The target is a GntR family transcriptional regulator from Lachnospiraceae.

Target sequence: MLIEIDYRDKRPLYEQISGKIEELILCGVISADEALPSVRSLAMDLSINPNTIQKAYDALEQRGLCYSVTGRGRFAASADEVLPAKKREILDELDAVVDKAAKIGMTSAELIDRVSKKMTT

Starting nanobody, numbered sequentially along the chain: EVQLLESGGGEVQPGGSLRLSCAASGFTISGYSFSWYRQAPGKQREWVSHINADGRTVYAESVKGRFTISRDNAKNTLYLQMSSLRAEDTAVYYCARVKNIIIQNVGVWGQGTLVTVKP

Predicted starting complex, target first:
Amino acid sequence: MLIEIDYRDKRPLYEQISGKIEELILCGVISADEALPSVRSLAMDLSINPNTIQKAYDALEQRGLCYSVTGRGRFAASADEVLPAKKREILDELDAVVDKAAKIGMTSAELIDRVSKKMTT
Amino acid sequence: EVQLLESGGGEVQPGGSLRLSCAASGFTISGYSFSWYRQAPGKQREWVSHINADGRTVYAESVKGRFTISRDNAKNTLYLQMSSLRAEDTAVYYCARVKNIIIQNVGVWGQGTLVTVKP
């Protein structure tokens, strides 16, 4: 199953579902304007309460990853429209980590070396 | 008649490699999305990998980094390159045309090809 729920994960189920759909949208496997399954269809497929699927879709929409069309359902946003905001979010997290590192005397050379090693294979 | 026919299965030692092919007939693969599934004896069929019409891919965590799905629209064929094979990869592998990636609603199944990884 493409979306797999990890019941050992302490995150709420709706966050696991929305997170997986977000990944598929951002990597382009779900194309822009592609219809998402109905709440009922996805709830049946995953054997999960429809309210949980509704929460997952609401969370995606709040973050701009999908949109609703009255009477038609929900549709994926374009990755190009949402990636700039996602990149800014990642960079903000990096800034916070760098601030912590600076407070304990870590150098820019140490941080750059770690980033280089992490991003290679 | 719309068909998918897998080939390339066989026996291989642990750590070895195999390349599976999935030849489509009765339709042109351009514009369609595909997945590979596998089923080990006595187990439920599980999803392995997916490729959309644009060539974008996603993998099950158990095979990420070891398997590569690809498509060649000119040859009307899908591939699964498997490397660093392990005993738990032993299964019948199925190619599938998928209508809805999220629900994994399969429209067409292949016949399957057996992969056996022996010590």
């Amino acid at each position: 199953m493409l979306i797999e729920i990890d019941y050992r994960d302490k995150r709420p189920l709706y966050e696991q579902i929305s997170g997986k759909i977000e990944e598929l949208i951002l990597c382009g496997v779900i194309s822009a304007d592609e219809a998402l399954p109905s709440v009922r269809s996805l709830a049946m497929d995953l054997s999960i309460n429809p309210n949980t699927i509704q929460k997952a879709y609401d969370a995606l929409e709040q973050r701009g990853l999908c949109y609703s069309v009255t009477g038609r359902g929900r549709f994926a946003a374009s990755a190009d429209e949402v990636l700039p905001a996602k990149k800014r979010e990642i960079l903000d997290e990096l800034d916070a980590v760098v601030d912590k590192a600076a407070k304990i005397g870590m150098t820019s050379a140490e941080l750059i070396d770690r980033v280089s090693k992490k991003m290679t294979t | 008649e719309v068909q998918l026919l897998e080939s390339g299965g066989g026996e291989v030692q642990p750590g070895g490699s195999l390349r599976l092919s999935c030849a489509a007939s009765g339709f042109t693969i351009s514009g369609y999305s595909f997945s590979w599934y596998r089923q080990a004896p006595g187990k439920q069929r599980e999803w392995v990998s997916h490729i959309n019409a644009d060539g974008r891919t996603v993998y099950a965590e158990s095979v990420k980094g070891r398997f590569t799905i690809s498509r060649d629209n000119a040859k009307n064929t899908l591939y699964l390159q498997m490397s660093s094979l392990r005993a738990e990869d032993t299964a019948v592998y199925y190619c599938a045309r998928v209508k809805n990636i999220i629900i994994q609603n399969v429209g067409v199944w292949g016949q399957g090809t057996l992969v056996t990884v022996k010590p």

Every structure and outcome described here comes from computation, and none from a binding measurement.

Trial 1 combines H50R, N52S and R56Y in the binder's CDR2 with Q104M in CDR3, and the predicted effect is strongly negative. In the parent sequence, Asn52 hydrogen-bonds to the backbone of target Gly28 and Val29, and Arg56 to that of target Cys27. Binder His50 grazes target Val29, while Gln104 rests against target Leu2. The variant cannot be placed reliably on the target, and no single edit can be blamed.

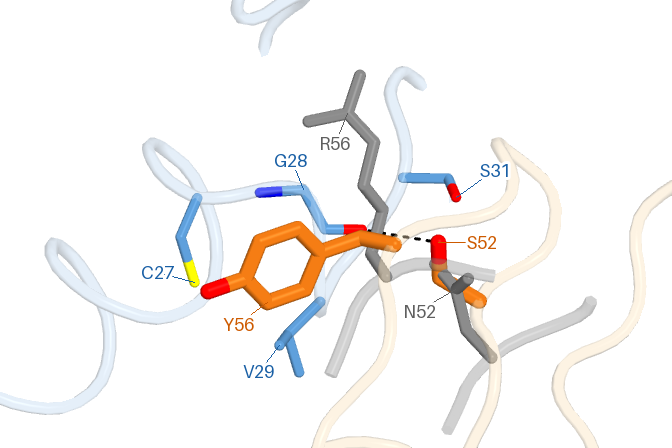
R56Y and N52S near target Cys27, Gly28 and Val29, with old side chains gray, new ones orange and target residues blue. Throughout, dashed lines are the polar contacts of just the one model drawn; only those that persist from model to model count as bonds in the text.

Trial 2 pairs N52M with R56W and ranks far worse than the parent sequence. Again no dependable binding mode emerges. Methionine lacks the hydrogen-bonding amide of asparagine, and tryptophan puts a rigid ring system where a flexible arginine meets the target's Cys27 to Val29 stretch. Either change could spoil the fit.

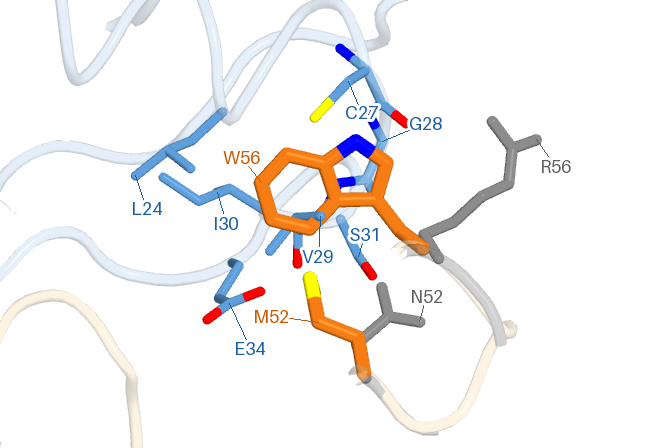
R56W and N52M, overlaid on the parent's pose, near target Cys27, Gly28, Val29 and Ser31.

Trial 3, I103L in CDR3, leaves the ranking essentially unchanged. Binder Ile103 lies against target Pro37, Leu42 and Asp45, and leucine keeps these neighbors while adding target Ser41. This surface seems to accept either isomer, and the parent sequence is retained.

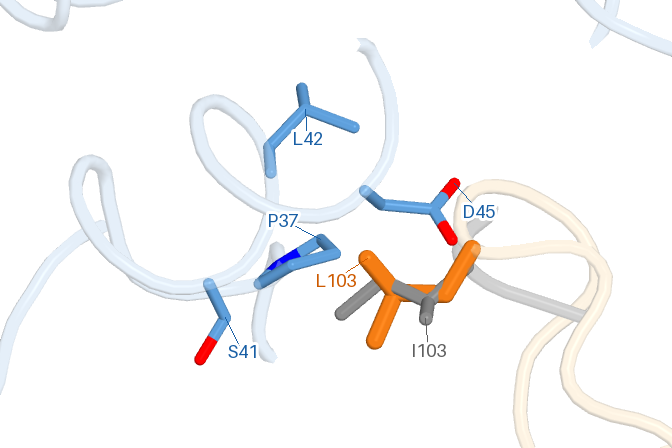
I103L beside target Pro37, Ser41, Leu42 and Asp45.

With Q104Y, trial 4 is much less likely to bind, by the model. Binder Gln104 contacts target Leu2, whereas the tyrosine variant has no trustworthy placement. Since the edit stands alone, the loss belongs to it, perhaps because a stiff aromatic ring is hard to accommodate beside the target's N-terminus.

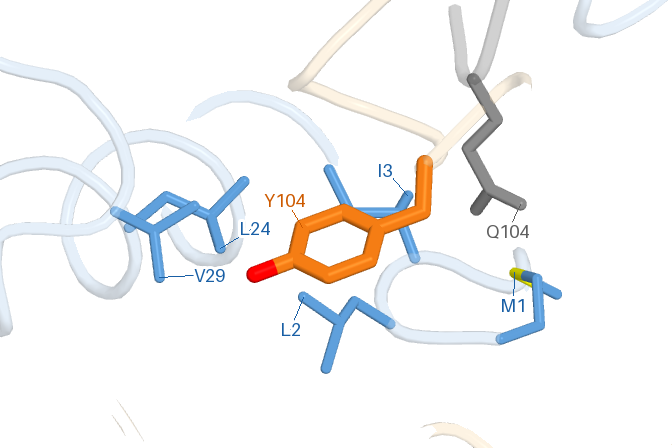
Q104Y near target Met1, Leu2 and Ile3.

Trial 5 makes the CDR3 edit N100Q, and the modelled interface improves. Binder Asn100 only brushes target Pro37, but glutamine settles against that ring and hydrogen-bonds to the backbone of target Ala35. One extra methylene apparently gives the same amide the reach it needs. Gln100 enters the parent sequence.

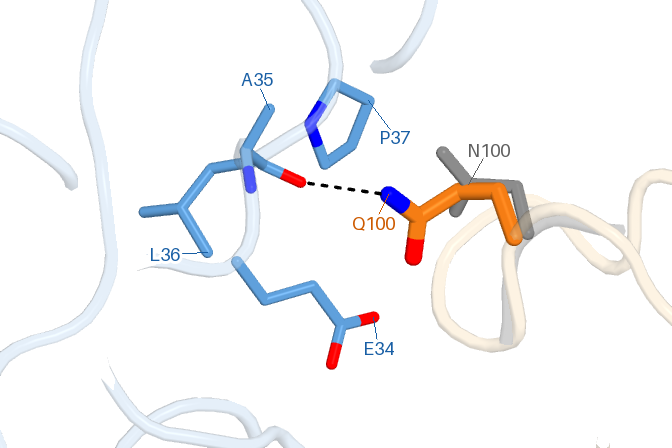
N100Q beside target Ala35, Leu36 and Pro37.

Trial 6, V58I in CDR2, outperforms the parent sequence in silico. Valine touches target Leu24 and Val29, while isoleucine touches target Leu2 and Val29. Elsewhere, binder Ile102 loses contact with target Leu42. The slightly larger branched side chain plausibly fills this nonpolar patch better, and it is carried forward.

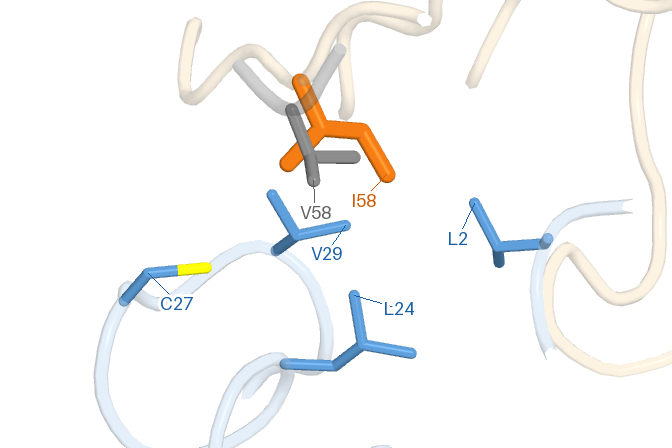
V58I among target Leu2, Leu24 and Val29.

In trial 7, the CDR3 edit I101L has a neutral predicted effect. Leucine preserves the isoleucine's contact with target Leu2 and extends to target Val29, and binder Gln104 also picks up target Leu2. Additional contacts do not necessarily raise a design's rank, and the edit is not adopted.

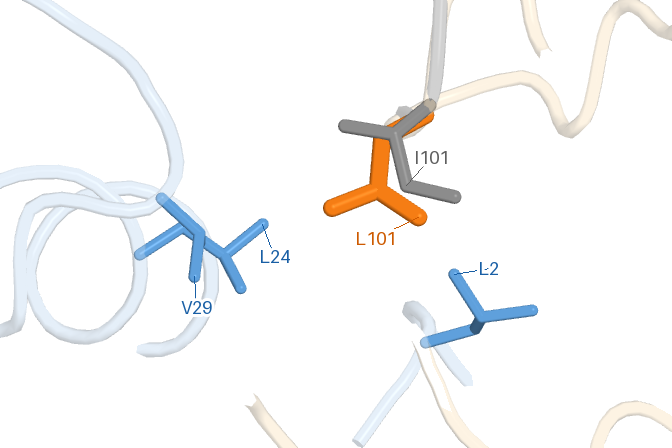
I101L near target Leu2, Leu24 and Val29.

Trial 8 brings together T57S, I58V, K99E and Q100N, and ranks worse. Binder position 57 remains marginal to target Val29, and position 99 has no lasting partner before or after. Asn100 gives up the backbone bond to target Ala35, Val58 trades target Leu2 for Leu24, and binder Asp54 loses a hydrogen bond to target Ser31. Undoing two favorable edits is the simplest explanation, though the others may contribute.

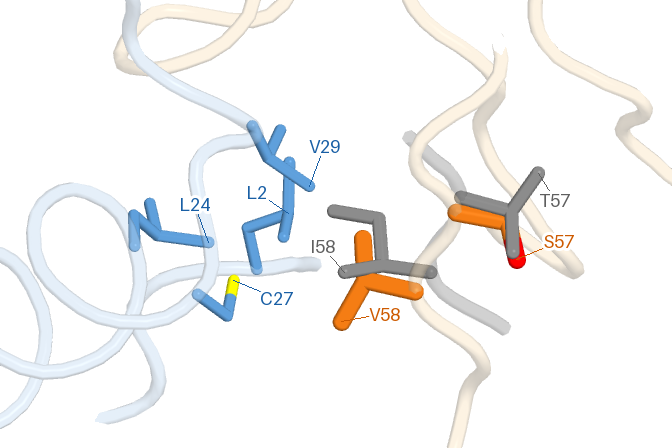
I58V and T57S near target Leu2, Leu24 and Val29.

Trial 9 introduces A53K and R56V in CDR2, and the predicted effect is positive. Alanine makes no sustained contact, whereas lysine reaches target Ser31 with a hydrogen bond. Valine forfeits the arginine's bond to the backbone of target Cys27 but still covers target Gly28 and Val29, suggesting that a compact side chain suffices against this loop. Binder Ile102 also gains target Ile3. The credit cannot be divided, and both edits join the parent sequence.

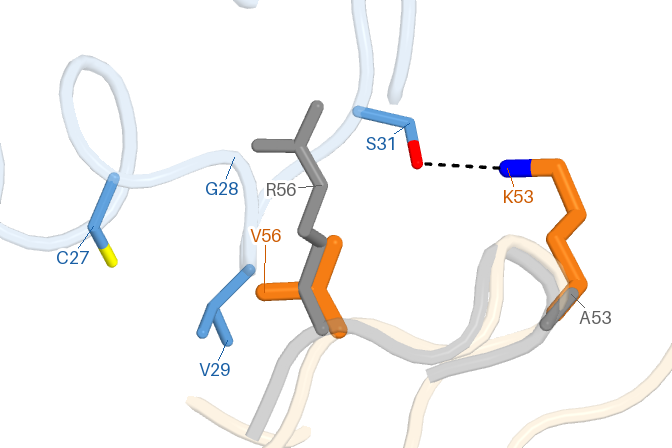
R56V and A53K along target Cys27, Gly28, Val29 and Ser31.

Trial 10, with V56N and I58V, underperforms in silico. Binder Asn56 keeps the valine's neighbors and adds a hydrogen bond to the backbone of target Gly28, while Val58 loses target Leu2 and retains only Val29. The result agrees with the earlier preference for isoleucine at 58. The new bond may also do little to repay the cost of taking an amide out of water.

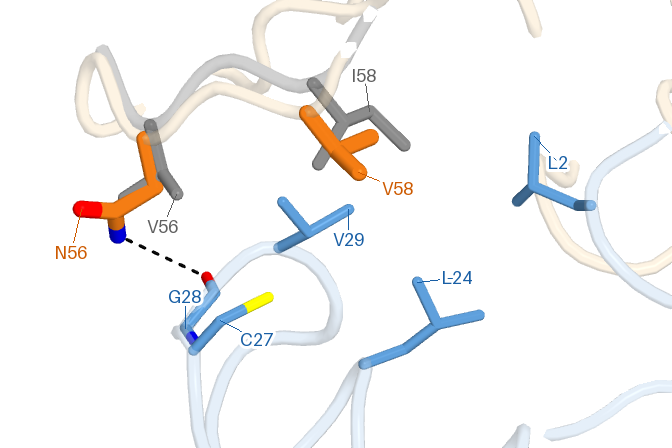
V56N and I58V near target Leu2, Gly28 and Val29.

Trial 11 applies I101L and I102L, and the modelled interface deteriorates. Binder residue 101 moves from target Leu2 to Leu24, Ile30 and Pro37. Residue 102 leaves target Ile3 and Ile30 for Ser41, Leu42 and Asp45, keeping Pro37. Binder Ile103 loses target Pro37 and Ser41, and Gln100 loses its bond to target Ala35. CDR3 appears to slip by about one residue, which may explain why such conservative edits are costly.

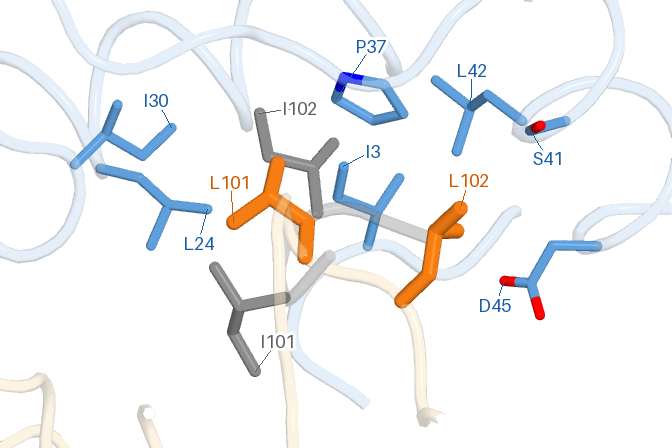
I102L and I101L, with the parent overlaid on the new pose, near target Ile30, Pro37, Leu42 and Asp45.

Trial 12 combines I29F in CDR1 with I102L and is less likely to bind, by the model. Neither side chain at binder position 29 engages the target steadily. Leu102 keeps the isoleucine's contacts with target Ile3, Ile30 and Pro37 and adds Ile21. The backbone of binder Gln104 gains a hydrogen bond to target Asp45, while Lys53 loses its bond to target Ser31. These mixed changes do not clearly explain the decline.

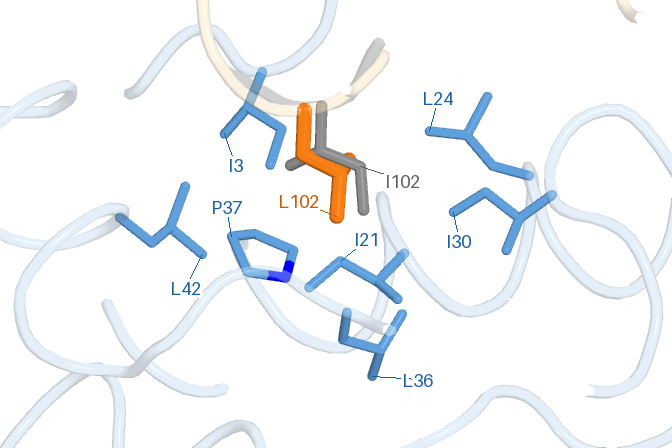
I102L among target Ile3, Ile21, Ile30 and Pro37.

Trial 13 carries I58Y, I101L, I102L and I103L, and ranks far worse. The three leucines preserve the contacts of the isoleucines they replace. Binder Tyr58 keeps target Leu2 and Val29, adds Leu24 and hydrogen-bonds to target Lys20 and Glu23, while binder Asp54 loses its bond to target Ser31. A large ring with a polar tip may suit this patch poorly, but the contacts alone do not account for so steep a fall.

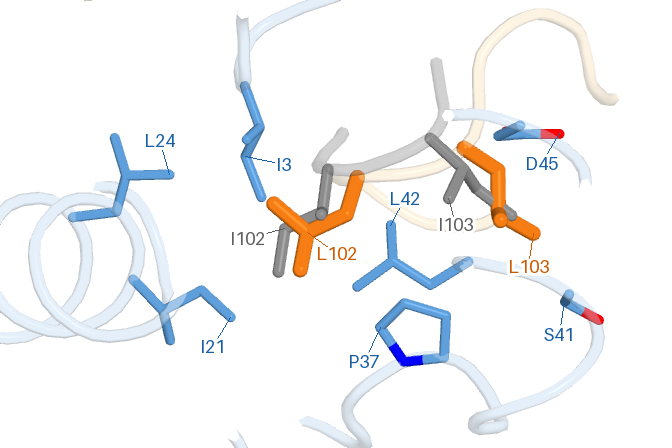
I102L and I103L near target Ile3, Ile21, Pro37 and Leu42.

Trial 14, N52T with Q104M, performs on a par with the parent sequence in silico. Threonine leans on target Val29 without the asparagine's backbone hydrogen bonds, and methionine takes over the glutamine's contact with target Met1. The bonds from binder Asn52 thus seem dispensable here, which casts some suspicion on the aromatic residues at position 56 in trials 1 and 2. Neither edit is kept.

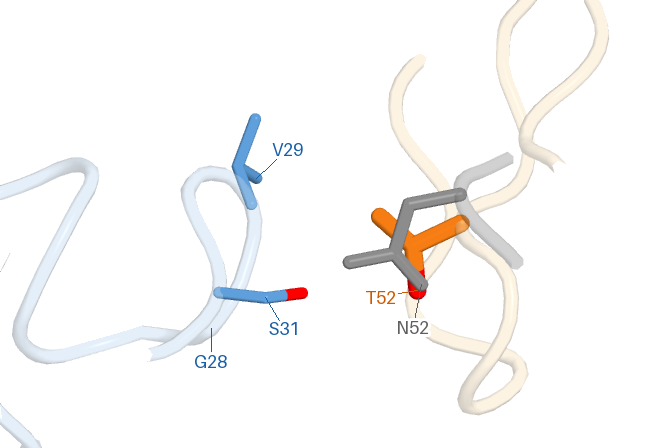
N52T beside target Gly28, Val29 and Ser31.

For trial 15, comprising Q100V, I102T, I103H and Q104W, the predicted effect is strongly negative. The binder shifts, and Val100, which has no amide to bond with target Ala35, lies against target Glu34. Binder Thr102 and His103 hold no stable contacts, and Trp104 leaves target Met1 to skim Asp45. Losing the nonpolar cluster around target Pro37 is a likely cause, although the edits cannot be separated.

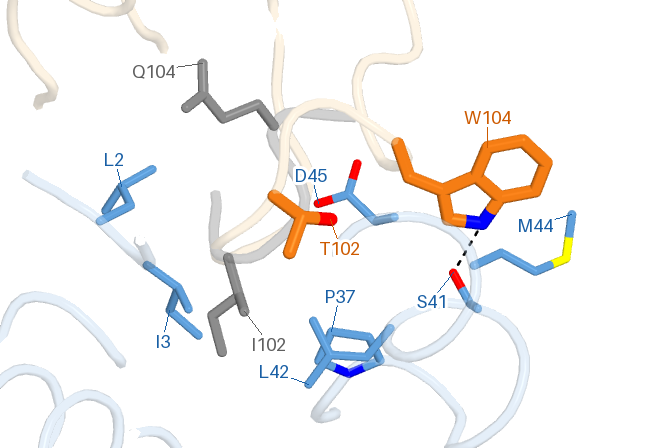
I102T and Q104W near target Ile3, Pro37, Leu42 and Asp45.

Trial 16 makes I101W and I103K, and the modelled interface deteriorates sharply. In an altered pose, tryptophan spreads from target Leu2 across Ile3, Leu24, Ile30 and Pro37, and binder Ile102 exchanges target Ile3 and Ile30 for Ser41 and Leu42. Lys103 offers only a hydrogen bond from its backbone to target Asp45, in place of the isoleucine's packing. The indole seems to displace its neighbor, and a charged residue may be a poor match for target Pro37 and Leu42.

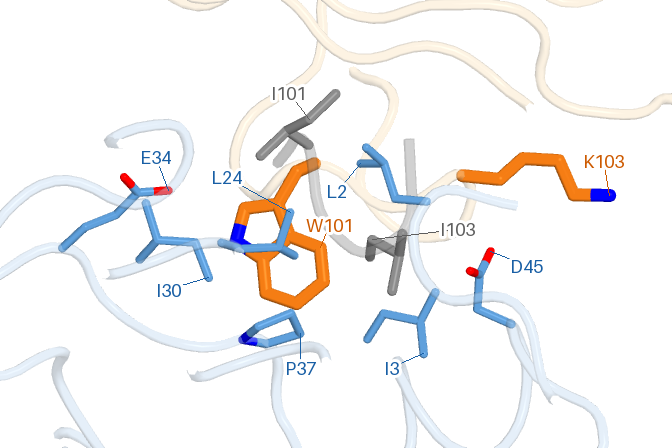
I101W and I103K near target Leu2, Ile30, Pro37 and Asp45.

Trial 17, pairing K53H with Q104F, underperforms by a wide margin in silico. Histidine makes only glancing contact with target Ser31, which loses its hydrogen bonds to binder positions 53 and 54. Phenylalanine abandons target Met1 and scarcely reaches Asp45. Given trial 4, the aromatic ring at 104 is a reasonable suspect, though histidine may share the blame.

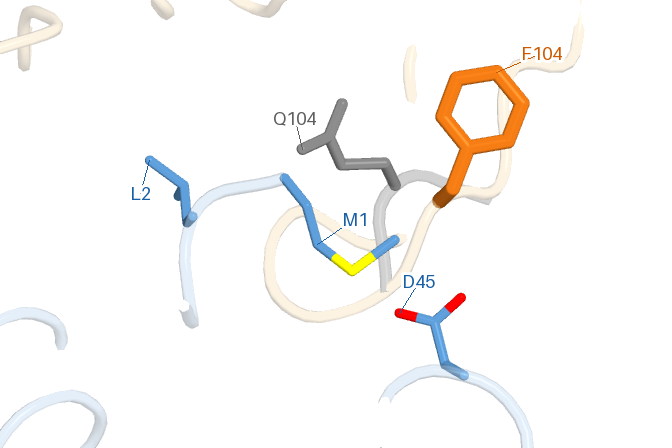
Q104F near target Met1, Leu2 and Asp45.

Trial 18 combines K99L, I101L, I102L and I103T, and is more likely to bind, by the model. Binder Leu101 adds target Val29 to Leu2, and Leu102 adds target Ile21 to Ile3, Ile30 and Pro37. The smaller Thr103 still meets target Pro37, Leu42 and Asp45. Position 99 remains without a regular partner, and binder Ile58 loses target Leu2.

The same leucines at 101 and 102 rank worse in trial 11, so K99L, I103T or both make the difference. Threonine may suit the partly polar surface near target Asp45 and let the loop stay in register. All four edits pass into the parent sequence.

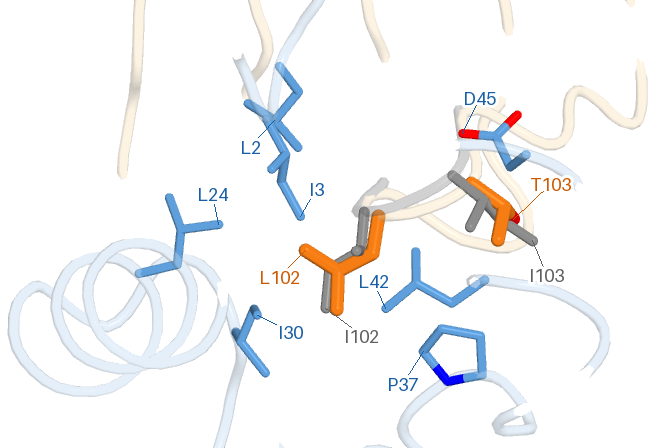
I102L and I103T among target Ile3, Ile30, Pro37, Leu42 and Asp45.

Trial 19, K53P, ranks about level with the parent sequence. Proline drops the lysine's hydrogen bond to target Ser31 and finds no replacement, suggesting that the bond contributes little in this setting. Lys53 stays.

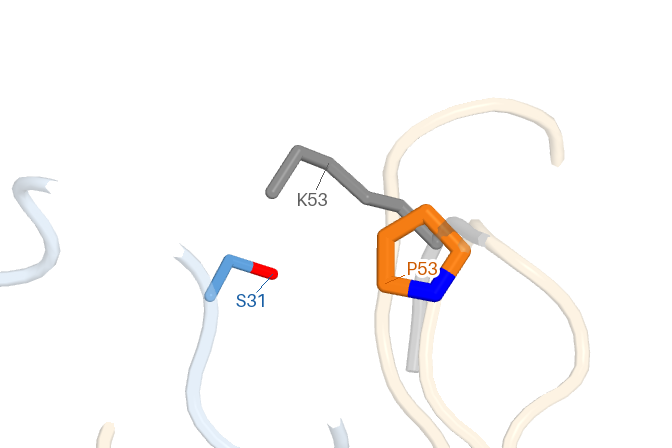
K53P near target Ser31.

The best design overall is that of trial 18, which ranks far better than the starting nanobody and has a confidently predicted interface. It carries A53K, R56V, V58I, K99L, N100Q, I101L, I102L and I103T.

Final sequence: EVQLLESGGGEVQPGGSLRLSCAASGFTISGYSFSWYRQAPGKQREWVSHINKDGVTIYAESVKGRFTISRDNAKNTLYLQMSSLRAEDTAVYYCARVLQLLTQNVGVWGQGTLVTVKP

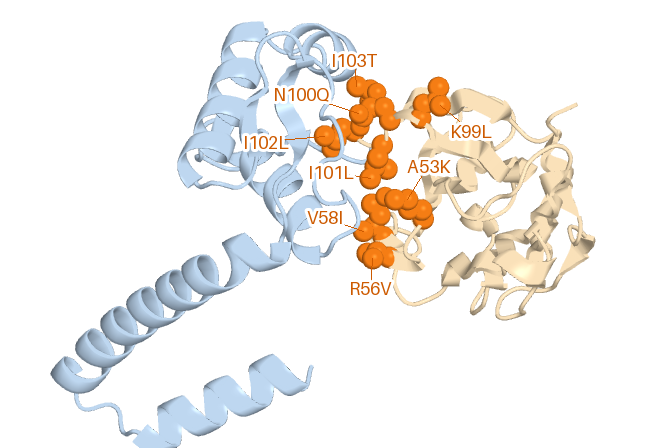
The whole final complex, with the target pale blue, the binder pale orange and side chains that differ from the start as orange spheres.

The predictions favor a binder that covers this target's nonpolar surface with medium-sized aliphatic side chains. In CDR3, Leu101 meets target Leu2 and Val29, Leu102 sits among target Ile3, Ile21, Ile30 and Pro37, and Thr103 borders target Leu42 and Asp45. These residues are favored as a set, together with Leu99, since the leucine pair alone ranks worse. Binder position 100 benefits from glutamine, whose amide reaches the backbone of target Ala35.

In CDR2, the predictions favor isoleucine at 58 beside target Val29, and the best designs have a compact valine at 56 against target Gly28 and Val29. Framework Trp47 adds contact with target Leu2. Binder Asn52 and Lys53 supply hydrogen bonds to the target loop from Gly28 to Ser31, although variants lacking either residue's bonds rank about the same.

The main thing to avoid is aromatic bulk in the contacting loops. Every variant with an aromatic residue at binder position 56, 58, 101 or 104 ranks far worse, though only at 104 is that edit isolated. Combinations that pull binder residue 102 away from target Ile3 and Ile30 also fare poorly. Keeping CDR3 in register appears to matter more to predicted binding than adding contacts.